The surface this nanobody covers is mostly helical, taking in the amino-terminal region of the target, a second stretch farther along the chain and the carboxyl-terminal residue. It mixes nonpolar side chains with charges of both signs. The target is an SCP2 sterol-binding domain-containing protein from Nocardia, possibly just one domain of it.

Target sequence: MTRTLVLHAIFAEMPLRLLGDRVSGVESVVCWRIGQPQQVWTVTVAGAACTVHEGNSTVRPTVTLELETVPFLRMIAGQVGGMALMTTGRLRIKGSLTAARKIEDWFARD

Starting nanobody sequence: DVQLQASGGGSVQAGGSLRLSCVASQNIDTFISLGWYRQVPGSQRERVALIMADVIIYAGSVEGRFTISRDNAKNSIYLQMNNLKPEDSAVYYCRARSFGEYWGQGTQVTVSS

A model of the two together, with the target as the first chain:
Amino acid sequence: MTRTLVLHAIFAEMPLRLLGDRVSGVESVVCWRIGQPQQVWTVTVAGAACTVHEGNSTVRPTVTLELETVPFLRMIAGQVGGMALMTTGRLRIKGSLTAARKIEDWFARD
Amino acid sequence: DVQLQASGGGSVQAGGSLRLSCVASQNIDTFISLGWYRQVPGSQRERVALIMADVIIYAGSVEGRFTISRDNAKNSIYLQMNNLKPEDSAVYYCRARSFGEYWGQGTQVTVSS
Repeated sequence: MTRTLVLHAIFAEMPLRLLGDRVSGVESVVCWRIGQPQQVWTVTVAGAACTVHEGNSTVRPTVTLELETVPFLRMIAGQVGGMALMTTGRLRIKGSLTAARKIEDWFARD
Repeated sequence: DVQLQASGGGSVQAGGSLRLSCVASQNIDTFISLGWYRQVPGSQRERVALIMADVIIYAGSVEGRFTISRDNAKNSIYLQMNNLKPEDSAVYYCRARSFGEYWGQGTQVTVSS
């Protein structure tokens, strides 16, 4: 499966991996910008539910996360944390840093 | 329903090599990830190697010694294990993941000093 297809499948399954008890009271719109050319994904977490669509958010995102495809896949696999990617300049964060730090805990790990 | 059949385990002296195989009942190019995990009694199952698209990831303890590969035509994934150490002794499980996850039955690897 290509990197493009793997990214589509990863985002499609995110609602199935949401940990409802970790997202009580969460209302966040998370925009992911991955790779070159960029794939853009909007993930909305509200009311212990998750929706996902390809493309930009229609509202101002709580946080925008930008990184290359390989670092993203390594992060999804748990090989590298989001904090390490941020401190090495491989993950750029625009918006709420608090939301960015919590996102990894909202979803069941692989 | 996907079935995974693991094989190739056995006993070997430290410094030796083994090659594990895992055959899937369907096309492995349909999975998000393909991997090998291992477990010793009383511990959690740990990831050894993973393939996601063209990205390969190894546990630090096996990097440089183990090689994961696949053959889509044979619906198979492999783990070549070189320079084996006693701490590599475990039951090794292959895993394939899409919206669900599928595990092989495990194959025992035993490395004696």

All structures and binding effects here are computed rather than measured, and may be mistaken. Residues are numbered sequentially along each chain, not by an antibody scheme. Each design is made from and compared with the template, the best design so far. Replacements are always in the binder.

In the starting template, Phe31 of CDR1 grazes the target's Met1, and Arg95 of CDR3 forms a salt bridge with the target's Asp110. Is the effect of Phe31Leu/Arg95Leu on affinity positive, negative, or null? Strongly negative, by prediction, and the binder can no longer be placed reliably. Leucine cannot pair with a carboxylate, so the lost bridge is a plausible cause, although either replacement could contribute.

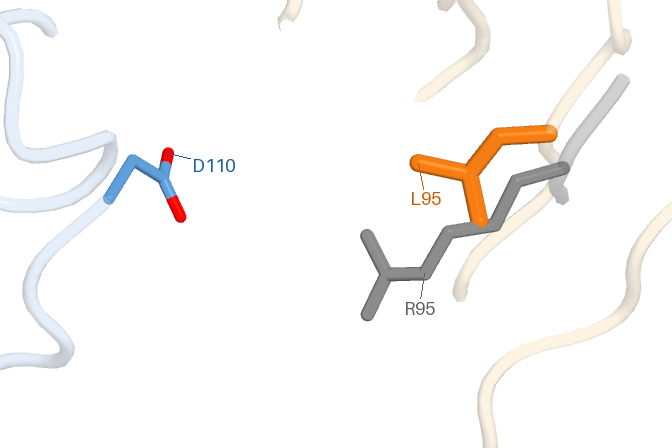
Arg95Leu beside target Asp110, with the old side chain gray, the new one orange and target residues blue, as in all the close-ups. Only one of the repeated predictions is pictured each time, with dashes for its possible hydrogen bonds; the text goes by what most predictions agree on, which may be fewer bonds.

Phe99, in CDR3, rests against the target's Ala12 and Glu13. Does Phe99Asp disrupt the binder's association with the target? Yes, predicted association is badly disrupted, and no dependable complex emerges. Aspartate probably fails on two fronts: it removes nonpolar surface and brings a negative charge toward Glu13.

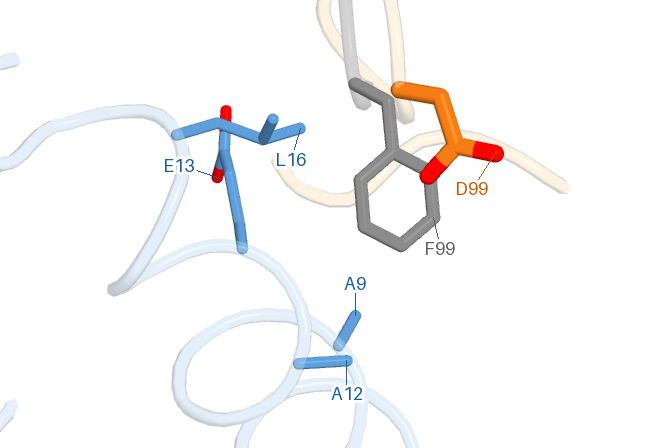
Phe99Asp with target Ala9, Ala12, Glu13 and Leu16.

The binder's Asp29 hydrogen-bonds to the backbone of target Met1, while Asp54 in CDR2 pairs with Arg3, and Arg95 with Asp110. Suppose Asp29Tyr/Asp54Lys/Arg95His would impair recognition of the target. True? True, modelled recognition is severely impaired, leaving the binding mode uncertain. Lysine would face a like charge in Arg3, and histidine is short and mostly neutral, but the blame cannot be divided among the replacements.

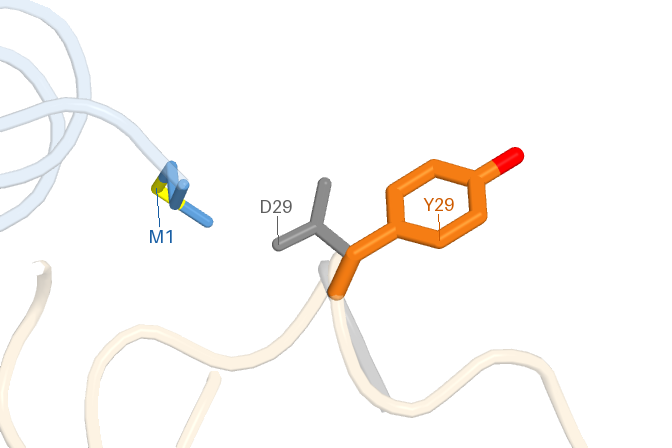
Asp29Tyr near target Met1, with the variant laid onto the template's pose.

Ile32 of CDR1 touches the target's Ala9, and Phe99 still lies against Ala12 and Glu13. Does Ile32Trp/Phe99Leu reduce binding to the target? No, it increases predicted binding, and this design becomes the template. Trp32 spreads across the target's Val6, Ala9, Ile10, Glu13 and Ile76 and hydrogen-bonds to Glu13. Leu99 leans on Glu13 too, adding a hydrogen bond through its backbone. Elsewhere, the binder's Ala53 gains contact with Thr2, and its Arg97 sits less snugly against Asp110. Greater nonpolar burial or the hydrogen bonds may help, but neither replacement is tested alone.

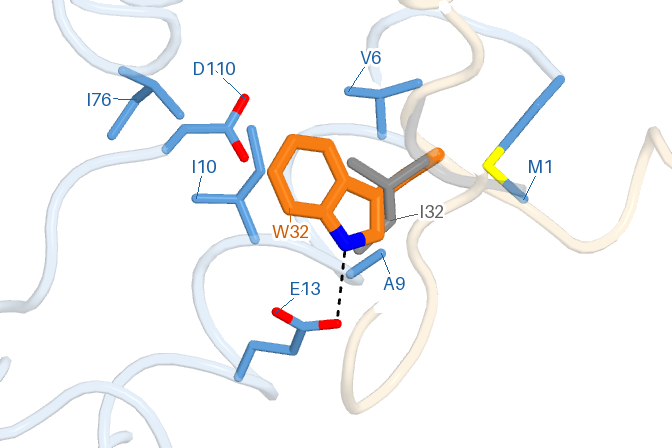
Ile32Trp among target Val6, Ala9, Ile10, Glu13 and Ile76.

Arg97 of CDR3 forms salt bridges with the target's Glu13 and Asp110, while lying near the like charge of Arg17. Does binding get worse or better with the Arg97Tyr variant? Much worse, most likely: the prediction finds no convincing arrangement of the two proteins. Tyrosine would relieve any repulsion from Arg17, but pairing with the acidic residues appears to matter far more.

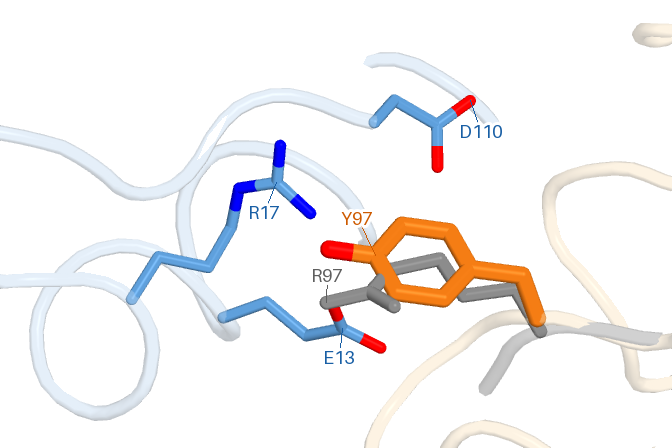
Arg97Tyr, overlaid on the template's pose, with target Glu13, Arg17 and Asp110.

Thr30 of CDR1 only brushes the target's Met1. Is the Thr30Ser variant worth pursuing for binding? Not for binding, which is predicted to be about unchanged, so the template keeps threonine. Ser30 brushes Met1 just as lightly. The binder's Arg97 settles against Glu13, and its Asp29 loses some contact with Met1. The methyl group that serine lacks seems to contribute little at this edge.

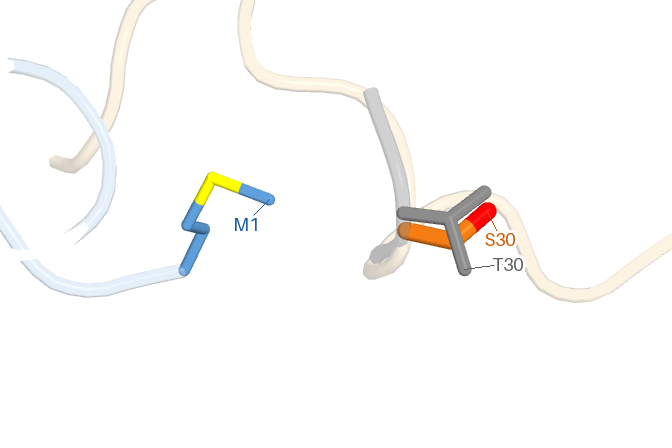
Thr30Ser beside target Met1.

Ile57 of CDR2 lies against the target's Arg74 and Gln79, and Ser98 of CDR3 makes glancing contact with Glu13. Is the effect of Ile57Leu/Ser98Asp on affinity positive, negative, or null? Sharply negative in the model, with no trustworthy placement of the binder. Aspartate again brings negative charge near Glu13, a likely liability. Leucine's different branching might also fit poorly, and this design cannot separate the two effects.

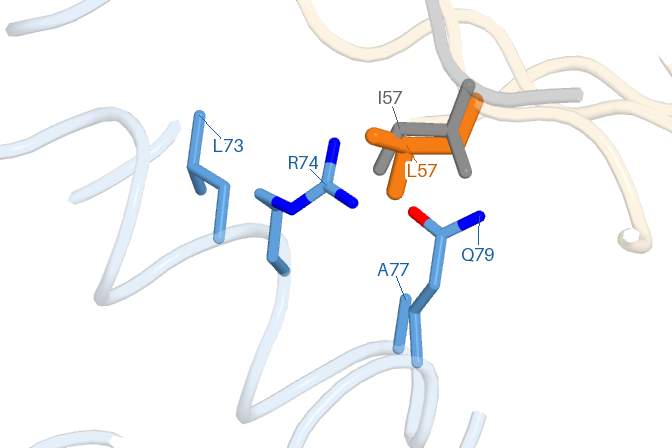
Ile57Leu with target Leu73, Arg74, Ala77 and Gln79.

The binder's Leu50 just reaches the target's Ala77 and Asp110, and Ile57 meets Arg74 and Gln79. Does Leu50Tyr/Ile57Tyr disrupt association with the target? Yes, computed association suffers greatly, and the orientation of the binder becomes doubtful. One or both rigid rings may be too bulky for the space around Ala77, though there are no reliable contacts to confirm it.

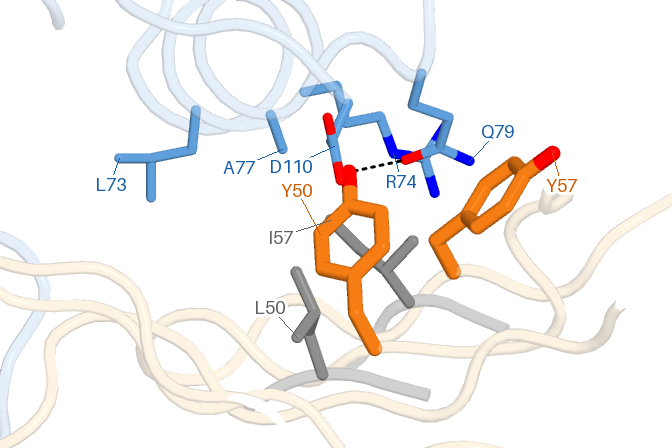
Leu50Tyr and Ile57Tyr with target Leu73, Arg74, Ala77, Gln79 and Asp110.

Besides the light touch of Thr30 on Met1 and the bridges from Arg97 to Glu13 and Asp110, the template has a hydrogen bond from the backbone of its Gly100 to the target's Glu13. Thr30Arg/Arg97Lys/Gly100Asn would impair recognition: true or not? True, predicted recognition falls steeply, and no well-defined complex forms. Lysine keeps the charge but lacks arginine's broad guanidinium group, which can engage several partners. Losing glycine's flexibility or enlarging residue 30 could also be responsible.

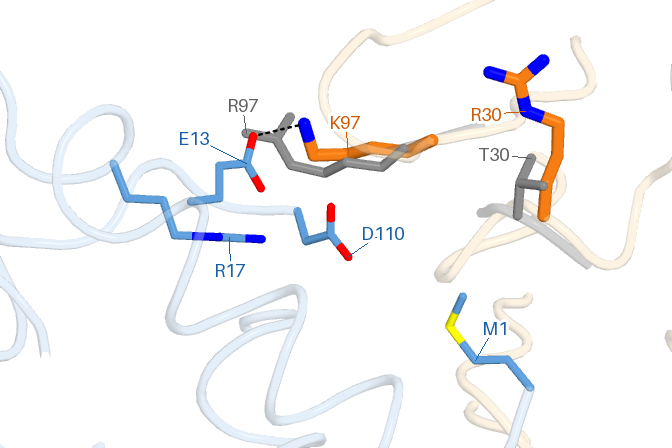
Arg97Lys and Thr30Arg with target Met1, Glu13, Arg17 and Asp110.

Val55 of CDR2 nestles against the target's Val70 and Leu73, Ile57 against Arg74 and Gln79, and Thr30 skims Met1. Does Thr30Phe/Val55Arg/Ile57Gln reduce binding to the target? Yes, it greatly reduces expected binding, and the model cannot settle on a pose. Arginine would put a charge on a nonpolar patch close to the target's own Arg74. That makes it a reasonable suspect, without clearing the other replacements.

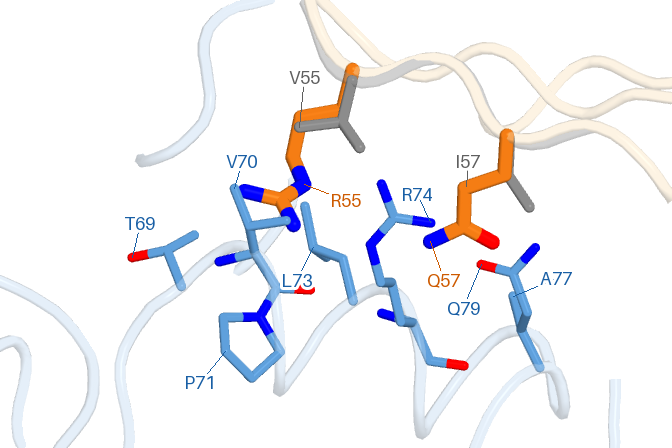
Val55Arg and Ile57Gln, superimposed on the template's pose, with target Val70, Leu73, Arg74 and Gln79.

The binder's Asp29 touches the target's Met1 and hydrogen-bonds to its backbone, while Asp54 lies along Arg3 in a salt bridge. Does binding get worse or better with the Asp29Tyr/Asp54Ser variant? Far worse, according to the prediction, which yields no credible interface. Unlike the earlier lysine, serine adds no repulsion, so simply losing one or both carboxylates may be enough. The bulk of Tyr29, present in both designs, is another possibility.

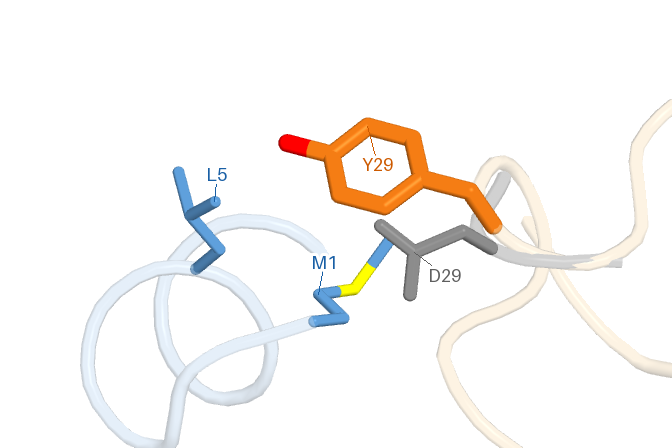
Asp29Tyr near target Met1 and Leu5, laid onto the template's pose.

Return to the binder's Ile57, against the target's Arg74 and Gln79. Is the Ile57Met variant worth pursuing for binding? Yes, it is predicted to bind better, and it becomes the template. Met57 keeps those contacts and also reaches Ala77, which the binder's Leu50 and Met52 now press against as well. A flexible, unbranched side chain probably follows this surface more closely. Leucine, tyrosine and glutamine came only with other replacements, so their own effects here remain unknown.

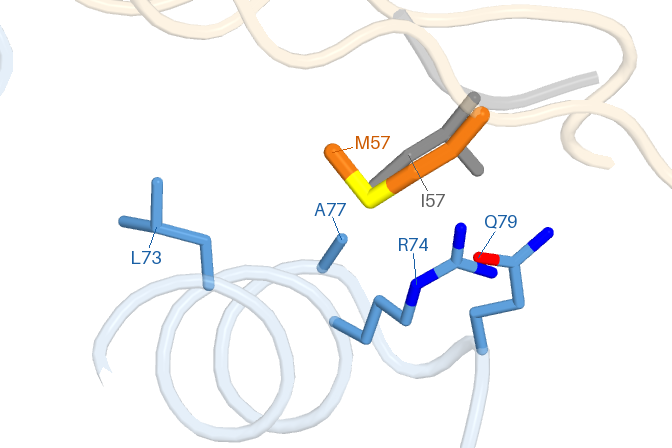
Ile57Met with target Leu73, Arg74, Ala77 and Gln79.

Ala53 of CDR2 sits against the target's Arg3 and Val6, Thr30 grazes Met1, and Arg97 links Glu13 with Asp110. Is the effect of Thr30Ile/Ala53Val/Arg97His on affinity positive, negative, or null? Heavily negative, as computed, and the binder's position is unresolved. Histidine is unlikely to sustain arginine's salt bridges, and valine may crowd the place where alanine fits, though neither effect is isolated.

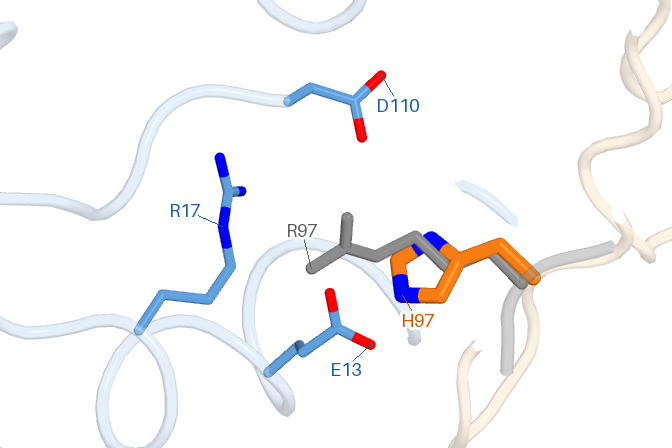
Arg97His, overlaid on the template's pose, with target Glu13, Arg17 and Asp110.

Tyr58 of CDR2 hydrogen-bonds through its backbone to the target's Gln79, and Arg97 remains paired with Glu13 and Asp110, close to Arg17. Does Tyr58Gly/Arg97Asp disrupt association with the target? Yes, predicted association weakens, though less drastically than in the other designs that replace Arg97. Gly58 keeps the backbone bond, and Asp97 forms a salt bridge with Arg17, which may partly offset the bridges lost. However, the binder's Arg95 now lies near that same positive charge, Trp32 loses Ile76, and Asp54 fits less closely against Arg3.

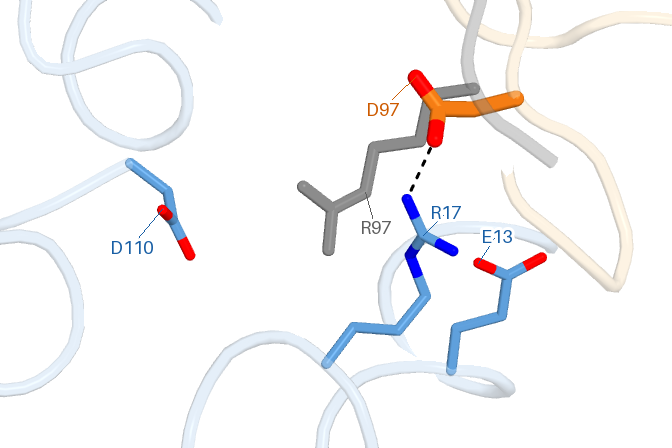
Arg97Asp with target Glu13, Arg17 and Asp110.

The binder's Phe31 has only slight contact with the target's Met1, and Tyr58 reaches Gln79 through its backbone. Is it true that Phe31Trp/Tyr58Lys would impair recognition? True, modelled recognition is greatly impaired, with no reliable docking. The old contacts do not explain this, since lysine could offer the same backbone bond. Either aromatic residue might instead help to shape the binder.

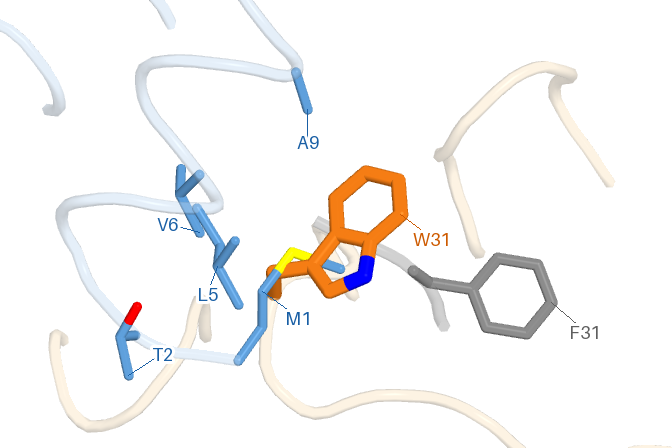
Phe31Trp, laid onto the template's pose, with target Met1, Thr2, Leu5, Val6 and Ala9.

Trp32 covers the target's Val6, Ala9, Ile10, Glu13 and Ile76. Its neighbor Ser33 has no lasting target contact, and Ile56 of CDR2 brushes Arg74. Does Trp32Ile/Ser33Gly/Ile56Pro reduce binding to the target? No, it increases predicted binding, and all three replacements pass into the template. Ile32 touches only Ala9, and neither Gly33 nor Pro56 steadily meets the target. The binder's Met52 shifts from Leu73 and Ala77 to Ile10, and Leu50 also leaves Ala77. These contacts do not account for the gain; glycine and proline may favor a suitable backbone shape. Tryptophan's broad coverage is apparently dispensable in this setting.

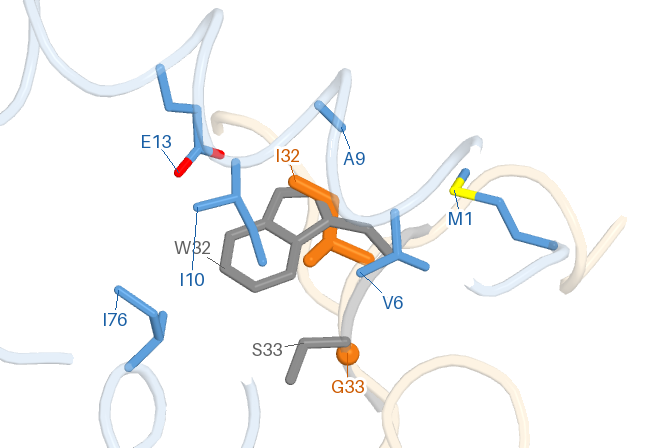
Trp32Ile and Ser33Gly with target Val6, Ala9, Ile10, Glu13 and Ile76.

In this template, the binder's Asp54 still forms its salt bridge with the target's Arg3. Does binding get worse or better with the Asp54Trp variant? Much worse, the model suggests. Trp54 does lie against Arg3 and Thr69, and the binder's Val55 gains Arg74, but Ala53 loses Arg3 and Met52 moves from Ile10 back to Leu73. Added surface seems a poor substitute for the charge pair, consistent with the designs carrying lysine or serine here.

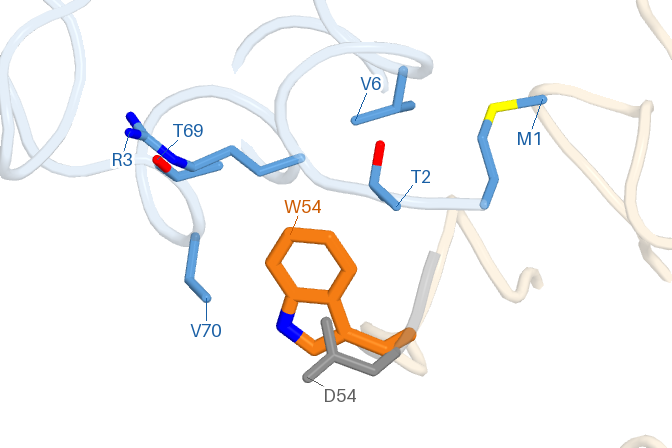
Asp54Trp with target Arg3, Val6, Thr69 and Val70.

The best design overall is therefore the current template, which differs from the start by Ser33Gly/Ile56Pro/Ile57Met/Phe99Leu, with position 32 back at isoleucine. It is predicted to bind far better than the starting nanobody, through a confidently modelled interface.

Final sequence: DVQLQASGGGSVQAGGSLRLSCVASQNIDTFIGLGWYRQVPGSQRERVALIMADVPMYAGSVEGRFTISRDNAKNSIYLQMNNLKPEDSAVYYCRARSLGEYWGQGTQVTVSS

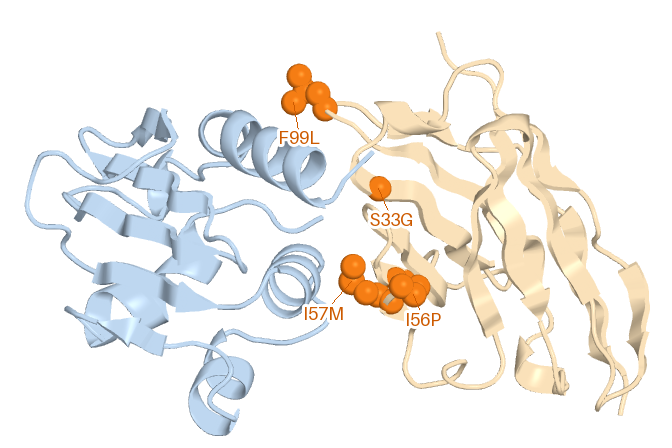
The whole final complex, with the target pale blue, the binder pale orange and side chains that differ from the start as orange spheres.

For this target, the predictions favor matched charges around a nonpolar patch. The clearest preferences are for arginine at binder position 97, bridging the target's Glu13 and Asp110, and aspartate at 54, facing Arg3. Arg95 opposite Asp110 and Asp29 at Met1 also look worth keeping, although they are only ever replaced alongside other residues.

For packing, the predictions favor flexible methionine at binder position 57, across the target's Leu73, Arg74, Ala77 and Gln79. The best design also keeps Val55 against Val70 and Leu73, small Ala53 at Arg3, Met52 at Ile10, Ile32 at Ala9 and nonpolar Leu99 beside Glu13. Its Arg47 hydrogen-bonds to the backbone of Ala77, and its Tyr58 backbone to Gln79. Gly33 and Pro56 may help indirectly.

The predictions argue against aspartate at binder position 99 and against trading salt bridges for aromatic bulk. Less certainly, they discourage an acid at 98, a positive charge at 55 and large rings at 50 and 57.